The target, a HAMP domain-containing protein from Simiduia: MTHICISDAIEILEELVACLDDAYWEAGTIEDKDRFYNLIYAINRELSELSKLSVQDHNLAYERISLEFTQAKDRLNALKNSVDTQVLRSRTAQHLADCLVSMQQMLG

The starting design, an antibody Fv: VH: QVQLVESGGGLVKPGGSLRLSCAASGFTFSKYRMTWIRQAPGQGLEWVSYIDRRSDDAYYADSVKGRFTISRDNAKNSLFLQMNSLRVEDTAVYYCARIDYLGAMEVWGQGTTVTVSS VL: DIQMTQSPSSLSASVGDRVTITCRASQSVGYSLNWYQQKPGKAPKLLIYAIYNLQSGVPSRFSGSGSGTDFTLTISSLQPEDFATYYCQQHDSSNRWTFGQGTRLEIK

Backbone model:
Amino acid sequence: MTHICISDAIEILEELVACLDDAYWEAGTIEDKDRFYNLIYAINRELSELSKLSVQDHNLAYERISLEFTQAKDRLNALKNSVDTQVLRSRTAQHLADCLVSMQQMLG
Amino acid sequence: QVQLVESGGGLVKPGGSLRLSCAASGFTFSKYRMTWIRQAPGQGLEWVSYIDRRSDDAYYADSVKGRFTISRDNAKNSLFLQMNSLRVEDTAVYYCARIDYLGAMEVWGQGTTVTVSS
Amino acid sequence: DIQMTQSPSSLSASVGDRVTITCRASQSVGYSLNWYQQKPGKAPKLLIYAIYNLQSGVPSRFSGSGSGTDFTLTISSLQPEDFATYYCQQHDSSNRWTFGQGTRLEIK
């Protein structure tokens, strides 16, 4: 059983959005930019749901809330295998890959 | 309160230089890409320049490329636009804006006026 | 460069009217299509981002639609405070921004 709390999940998801945003800006095609936007949107839906919770509840165990994030999970996991081909800078690709690993570990 | 405040506008002769500043407060400045947008009197909005979060990349409209330089100092929460070789057509209100998702600009300053005139 | 052409350039309408403003891009812009309102002497205000997402604090009478190259801003029931100039804006895969020329809305 994973003991990641809601505050940990928020931090991991916020960093993942930042990494995806960098990938969005460096994507060379509108198709890839739209792909990154759709992932950012899905994660922001989850963050929005978490922001509705009381701060006192942030020590509780994290569980996914939103349908959009649940449906995006497989696309996010699959993205790890193709990051180097979709972004211009190796620094951005590495940061995104690291963020995706952190998310995968959080979700178990 | 999230805020952007521009300064450094004024009257300058053609061929002259000005440096605009934009002071940011109420948000983590280093997390956001920043841009300058200008609006000539009675005209629409025109994008001028953009800078990434770490100053690695800067982009310029063709009309200002080679003459204007965007920069930022994240320790001072400040954005700058160095304007050289100014022309009459550079006369405008200059806004700084925070770039949010998908290139949208949620936060704008009030603008600073640049007038280029003999 | 991508051109953004707004129609109409200006219009007059009465309180309660449905108003439609269109924006046409010279090539596809994906999701990166945003709408701004600007009142005289003021900075622009973001209304809608990513074609159809209403910015926080914007009244629900505003809506956006479209895809590809053709986009629409609709005000379902015009209010006196909606007197302003409206701009569409895109950012493309070369990280350049283009605004439409603006649509000036006057209330009769």

The site is mostly helical. It offers aromatic side chains (Tyr24, Trp25, Tyr37, Tyr41), aliphatic ones (Val17, Ile30, Ile40) and charges (Asp21, Asp22, Lys33, Asp34), with Thr29 and Arg89 in loops. Binder residues are marked VH or VL and numbered sequentially along each chain; unmarked residues belong to the target. All structures and binding outcomes here come from computation, not measurement.

## Candidate 1: VL position 31

VL Tyr31→Thr is predicted to be neutral for binding. In CDR-L1, the tyrosine packs against Asp34 and Tyr37 and makes a backbone hydrogen bond to Asp34. Threonine keeps that bond and trades the packing for a side-chain hydrogen bond to Asp34, apparently an even exchange. The starting design stays.

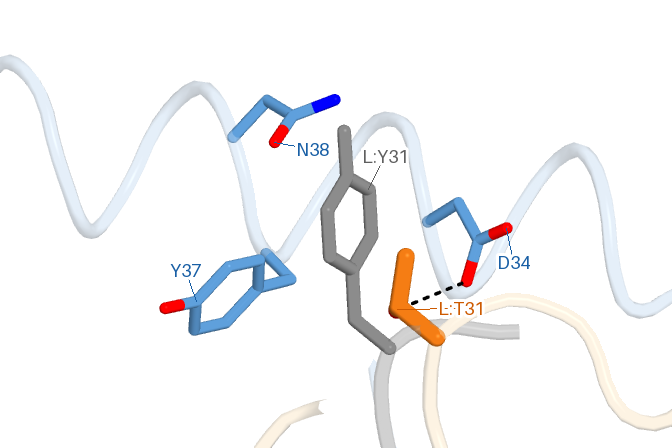
VL Tyr31→Thr beside Asp34, Tyr37 and Asn38, with the old side chain gray, the new one orange and target residues blue. Only one of the repeated predictions is pictured each time, with dashes for its possible hydrogen bonds; some don't hold up in repeat predictions, and the text doesn't count them.

## Candidate 2: VH position 56

Modeling suggests that the binder retains its affinity with VH Asp56→Asn. This CDR-H2 aspartate rests against Arg89 and forms salt bridges with it and Arg91. Neutral asparagine makes no lasting contact, and VH Arg54 now lies near the like-charged Arg89. The bridges seem to be worth little, and the substitution is not kept.

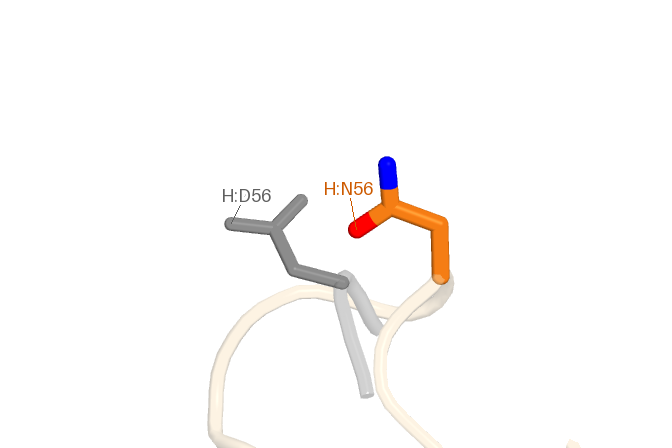
VH Asp56→Asn, with the old binder laid onto the new pose and no target residue near enough to draw.

## Candidate 3: VH position 57

The model says VH Asp57→Asn leaves the interface about as strong as before. The aspartate's salt bridge to Arg89 fades to a glancing contact, and VH Asp56 lets go of Arg89 too. Water may compete well for these charges, making their pairing dispensable. The starting design still leads.

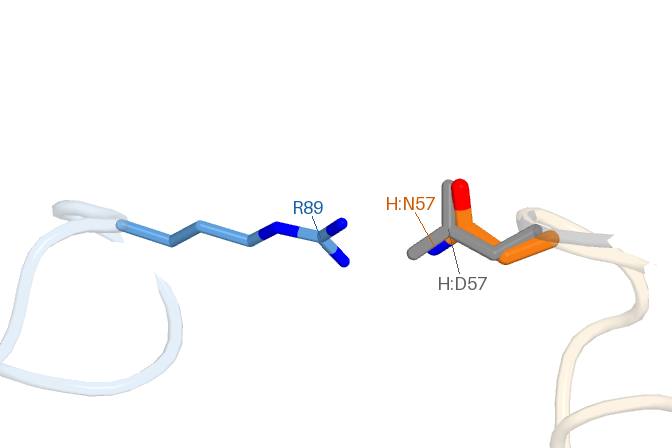
VH Asp57→Asn next to Arg89.

## Candidate 4: VH positions 54, 101 and 102, VL position 95

VH Arg54→Glu + VH Tyr101→Ile + VH Leu102→Arg + VL Asn95→His is predicted to bind far worse than the best design so far. Originally, VH Arg54 sits near Arg91, VH Tyr101 lies against Val17 and Ile40, and VH Leu102 against Tyr24 and Tyr37. VL Asn95 hydrogen-bonds to Lys33 and the Trp25 backbone.

The variant cannot be placed reliably on the target, so its contacts are unknown. Putting arginine into a greasy spot could be costly, but no single substitution can be blamed. All four are dropped.

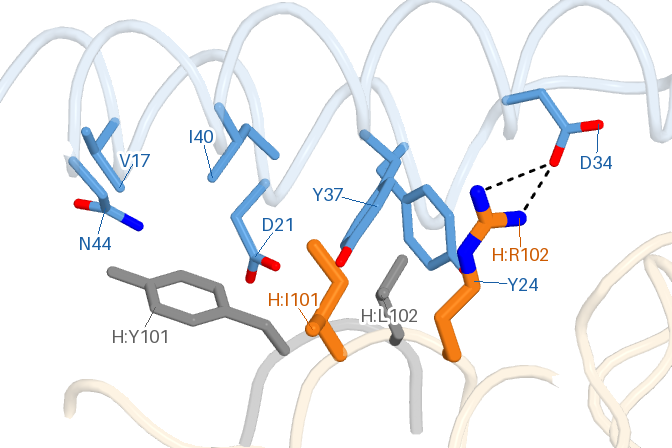
VH Leu102→Arg and VH Tyr101→Ile, with Val17, Asp21, Tyr24, Asp34, Tyr37, Ile40 and Asn44.

## Candidate 5: VL position 29

VL Val29→Ala greatly enhances predicted affinity, making this the best design so far. Either side chain only grazes Ile30. Elsewhere, VL Ser32 gains a hydrogen bond to Tyr24, while VH Asp56 loses its contacts with Arg89. A smaller residue might let CDR-L1 settle differently, but the contacts do not explain so large a gain.

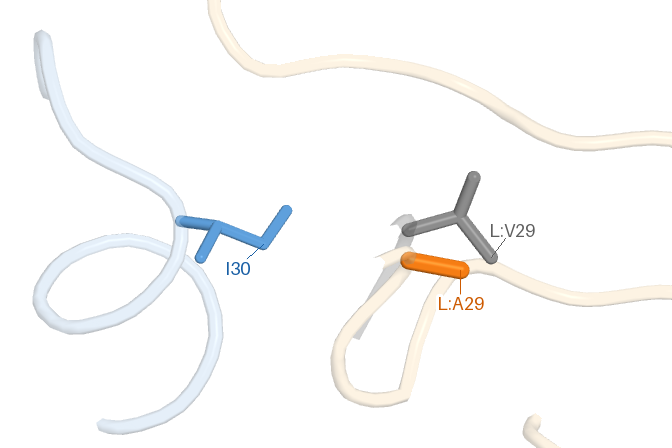
VL Val29→Ala near Ile30.

## Candidate 6: VL position 31

Judged against the best design so far, VL Tyr31→Leu has a firmer predicted hold and is carried forward. Leucine keeps the backbone bond to Asp34 and the packing against Asp34 and Tyr37. VH Tyr101 now reaches Tyr37 as well, though the bond from VL Ser32 to Tyr24 disappears. A compact nonpolar side chain may cover this surface while letting its neighbors fit more closely.

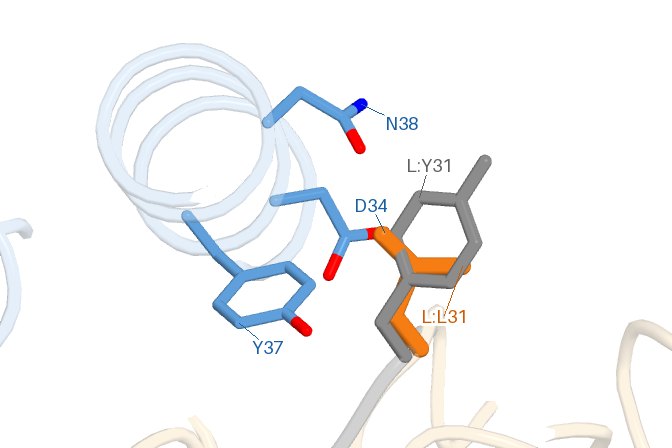
VL Tyr31→Leu with Asp34, Tyr37 and Asn38.

## Candidate 7: VL position 93

For VL Ser93→Ala, the computed call is neutral. The CDR-L3 serine sits against Thr29, and alanine touches both Thr29 and Ile30. The hydroxyl seems unnecessary, yet removing it brings no clear benefit, so serine stays.

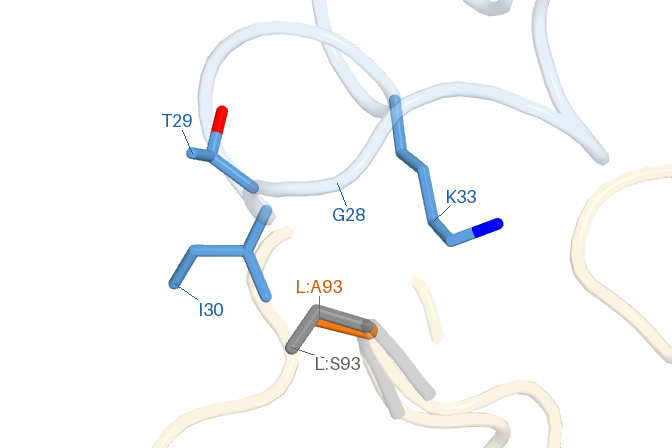
VL Ser93→Ala among Gly28, Thr29, Ile30 and Lys33.

## Candidate 8: VL position 29

With VL Ala29→Val, modeling suggests the binder keeps its affinity. Both residues just brush Ile30. This reverses candidate 5 without giving back its large gain, and the contacts do not say why. Alanine's advantage may depend on the residue at VL 31, now leucine. Alanine is retained.

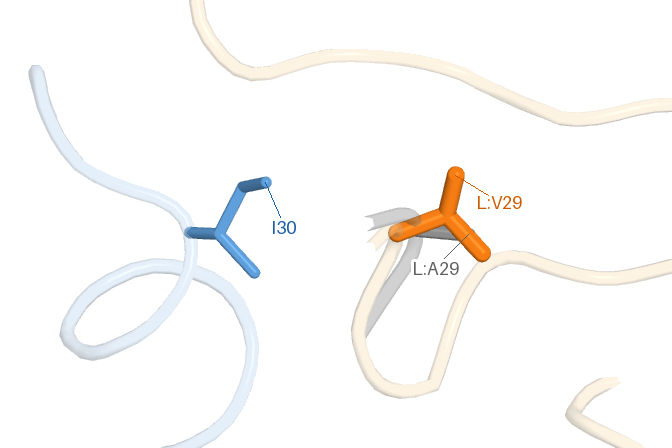
VL Ala29→Val near Ile30.

## Candidate 9: VL position 31

According to the model, VL Leu31→His weakens the interface sharply, so leucine stays. Histidine keeps the backbone bond and the Tyr37 contact, but hydrogen-bonds to Asp34 where leucine packs against it. Threonine makes a similar bond and merely matches tyrosine, so polar contact here seems no substitute for leucine's fit. The size of histidine's penalty remains unexplained.

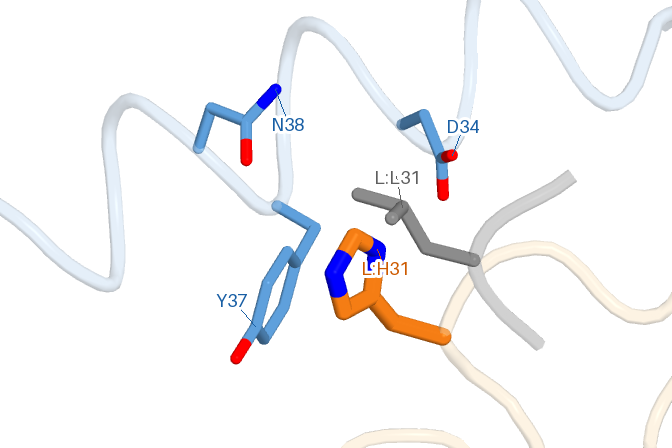
VL Leu31→His with Asp34, Tyr37 and Asn38.

## Candidate 10: VH position 101

VH Tyr101→Ile comes out worse than the best design so far in predicted binding and is rejected. The CDR-H3 tyrosine spans Val17, Asp21, Tyr37 and Ile40, whereas isoleucine reaches only Tyr37 and Ile40. VL Asn53 gains a hydrogen bond to Tyr37, but the shorter side chain probably leaves too much of the patch uncovered.

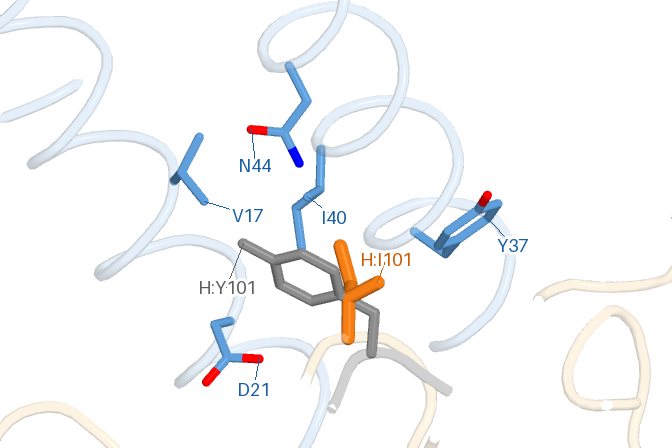
VH Tyr101→Ile with Val17, Asp21, Tyr37, Ile40 and Asn44.

## Candidate 11: VL position 28

VL Ser28→Pro is neutral with respect to predicted affinity. Serine and proline alike make only marginal contact with Ile30. Proline restricts the backbone, which this edge of CDR-L1 appears to tolerate without benefit. It is not adopted.

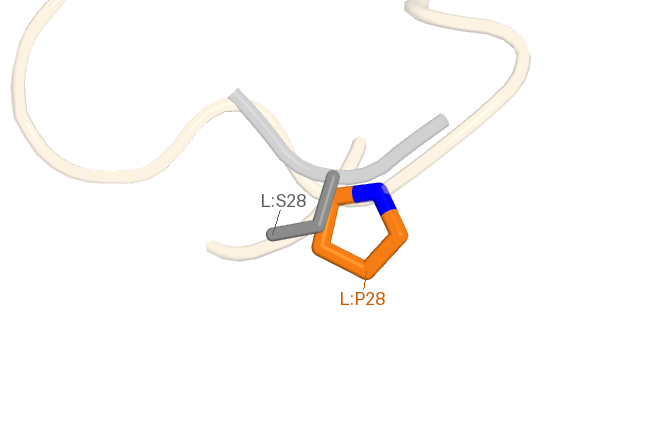
VL Ser28→Pro, with no target residue close enough to draw.

## Candidate 12: VH position 101

With VH Tyr101→Phe, the modeled grip is neither firmer nor looser than that of the best design so far. Phenylalanine covers the same Val17, Asp21, Tyr37 and Ile40. Taken with the isoleucine result, this suggests that the broad ring matters and the hydroxyl adds little. Tyrosine remains.

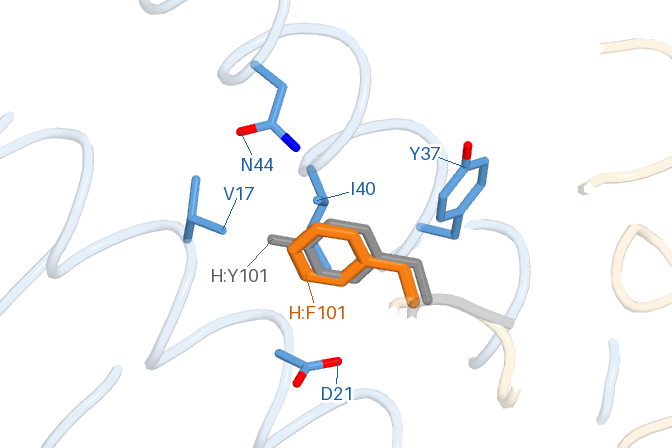
VH Tyr101→Phe with Val17, Asp21, Tyr37, Ile40 and Asn44.

## Candidate 13: VL position 91

The prediction for VL His91→Leu is neutral. Both residues pack against Tyr24 and Trp25 from CDR-L3, but leucine cannot make histidine's hydrogen bond to Tyr24. VH Tyr101 also slips off Asp21, and VL Ala50 off Tyr37. Filling the space beside the rings may matter more than the bond. Histidine is kept.

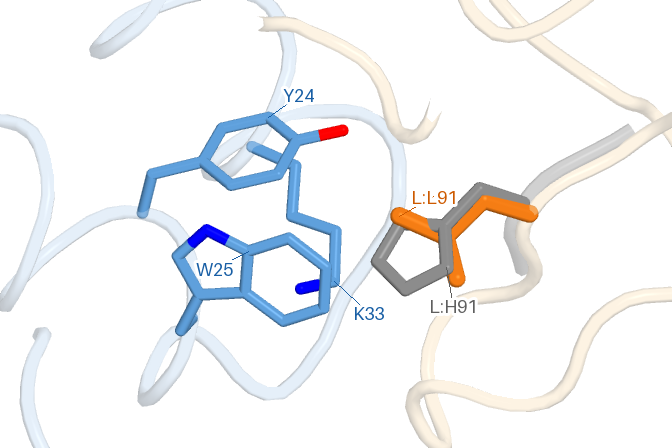
VL His91→Leu with Tyr24, Trp25 and Lys33.

## Candidate 14: VL position 95

Modeling suggests that the binder loses much of its affinity with VL Asn95→Asp, which is discarded. The CDR-L3 asparagine packs against Trp25 and hydrogen-bonds to its backbone and to Lys33. Aspartate is left with only a salt bridge to Lys33. A likely reason is that an amide can donate a hydrogen bond to a backbone carbonyl, while a carboxylate cannot and is costly to strip of water.

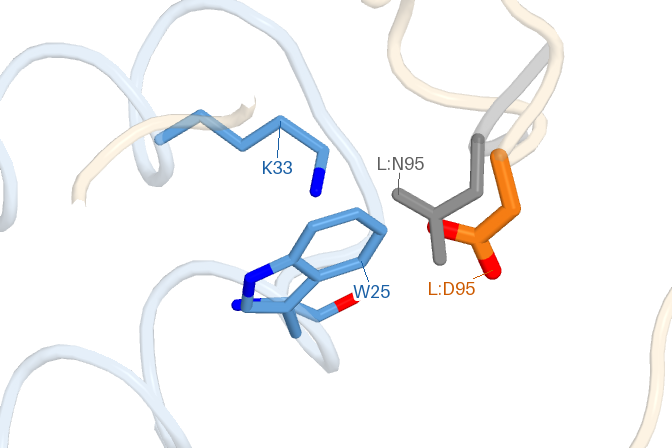
VL Asn95→Asp with Trp25 and Lys33.

## Candidate 15: VH position 33

The model says VH Arg33→Asp severely weakens the interface. From CDR-H1, arginine forms salt bridges with Asp21 and Asp22 and lies against Trp25. The variant has no dependable pose, but a short acid facing this acidic pair would presumably be repelled and lose the tryptophan contact too. Arginine stays.

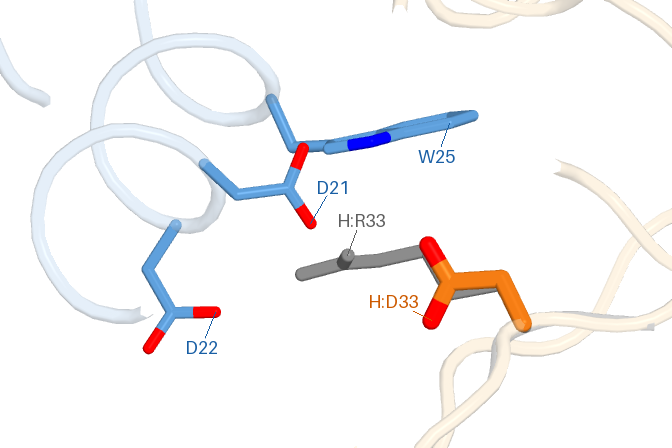
VH Arg33→Asp, laid onto the earlier design's pose, with Asp21, Asp22 and Trp25.

## Candidate 16: VH positions 58, 99 and 102, VL position 29

VH Ala58→Ile + VH Ile99→Leu + VH Leu102→Gly + VL Ala29→Val is predicted to bind better than the best design so far, and takes its place. VH 58 has no stable target contact in either form, VH Leu99 packs against Trp25 as isoleucine did, and VL 29 still skims Ile30.

The clearest change is at VH 102, where leucine's packing against Tyr24 and Tyr37 gives way to a glycine backbone hydrogen bond to Tyr24. VL Ser32 also regains its bond to Tyr24. Glycine may let CDR-H3 approach more closely, but the credit belongs to the set. Only the VL substitution has been tried alone, with a neutral result.

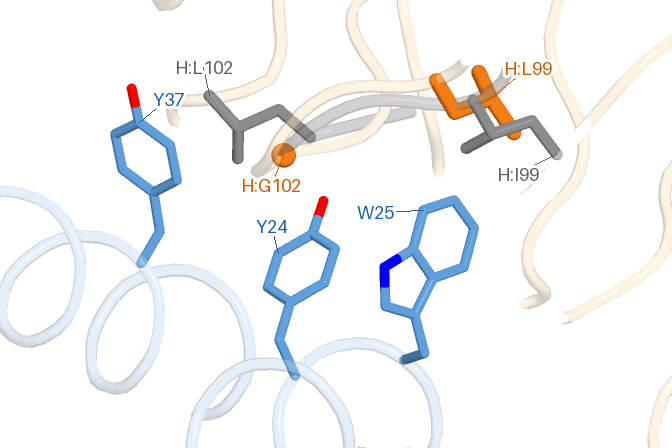
VH Leu102→Gly and VH Ile99→Leu with Tyr24, Trp25 and Tyr37.

## Candidate 17: VH position 99

VH Leu99→Tyr reduces predicted affinity and is not kept. Tyrosine still packs against Trp25, but VH Gly102 loses its bond to Tyr24, VH Tyr101 leaves Tyr37, and VL Ser93 leaves Ile30. The larger ring probably crowds a space that accommodates leucine or isoleucine.

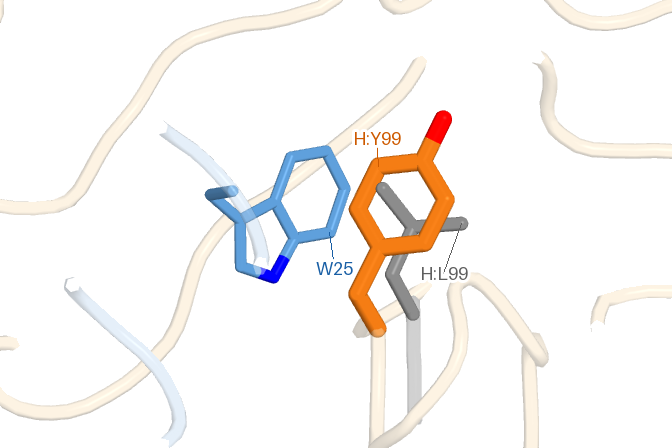
VH Leu99→Tyr beside Trp25.

## Candidate 18: VL position 53

Against the best design so far, VL Asn53→Lys holds the target about equally well in the model. The CDR-L2 asparagine hardly reaches Tyr41, while the longer lysine lies against it. VL Ser93 loses contact with Ile30. The added packing seems to bring no net benefit, so asparagine stays.

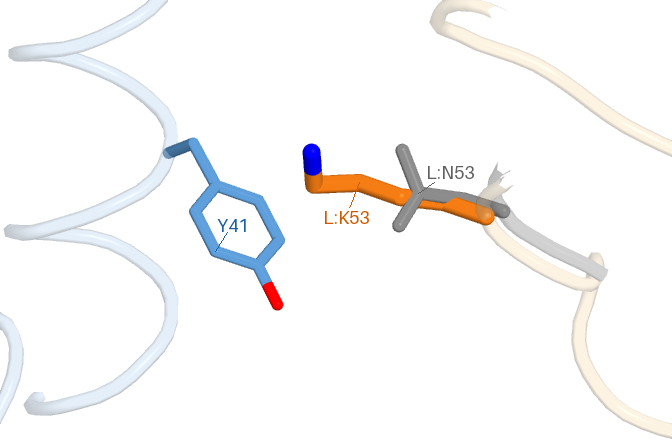
VL Asn53→Lys next to Tyr41.

## The final design

The best design overall is candidate 16: VH: QVQLVESGGGLVKPGGSLRLSCAASGFTFSKYRMTWIRQAPGQGLEWVSYIDRRSDDIYYADSVKGRFTISRDNAKNSLFLQMNSLRVEDTAVYYCARLDYGGAMEVWGQGTTVTVSS VL: DIQMTQSPSSLSASVGDRVTITCRASQSVGLSLNWYQQKPGKAPKLLIYAIYNLQSGVPSRFSGSGSGTDFTLTISSLQPEDFATYYCQQHDSSNRWTFGQGTRLEIK

It differs from the start by VH Ala58→Ile + VH Ile99→Leu + VH Leu102→Gly + VL Tyr31→Leu, with VL 29 back at valine. It is predicted to bind far better than the start, with a confidently modeled interface.

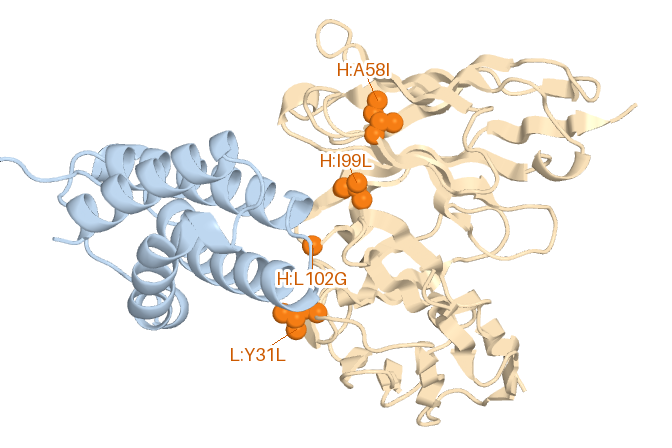
The final complex, with the target pale blue, the binder pale orange and side chains that differ from the start as orange spheres.

## What this target wants

The predictions favor a binder built around Trp25 and Tyr24. VH Arg33, Tyr50 and Leu99 surround the tryptophan together with VL His91, Asn95 and Trp97. Tyr24 forms hydrogen bonds with VL Ser32, VL His91 and the backbone of VH Gly102, although the glycine's benefit is seen only in combination.

They also favor arginine at VH 33 facing Asp21 and Asp22, a neutral amide at VL 95, an aromatic ring at VH 101 across Val17, Tyr37 and Ile40, and leucine at VL 31 against Asp34. VH 99 appears to suit a medium-sized aliphatic side chain.

The substitutions to avoid, on these predictions, are aspartate at VH 33 or VL 95, histidine at VL 31, isoleucine at VH 101 and tyrosine at VH 99. The salt bridges to Arg89 look optional, and VL 28, 53, 91 and 93 tolerate the replacements tried. A new hydrogen bond or salt bridge is no guarantee of better predicted binding, especially when it comes at the cost of close packing.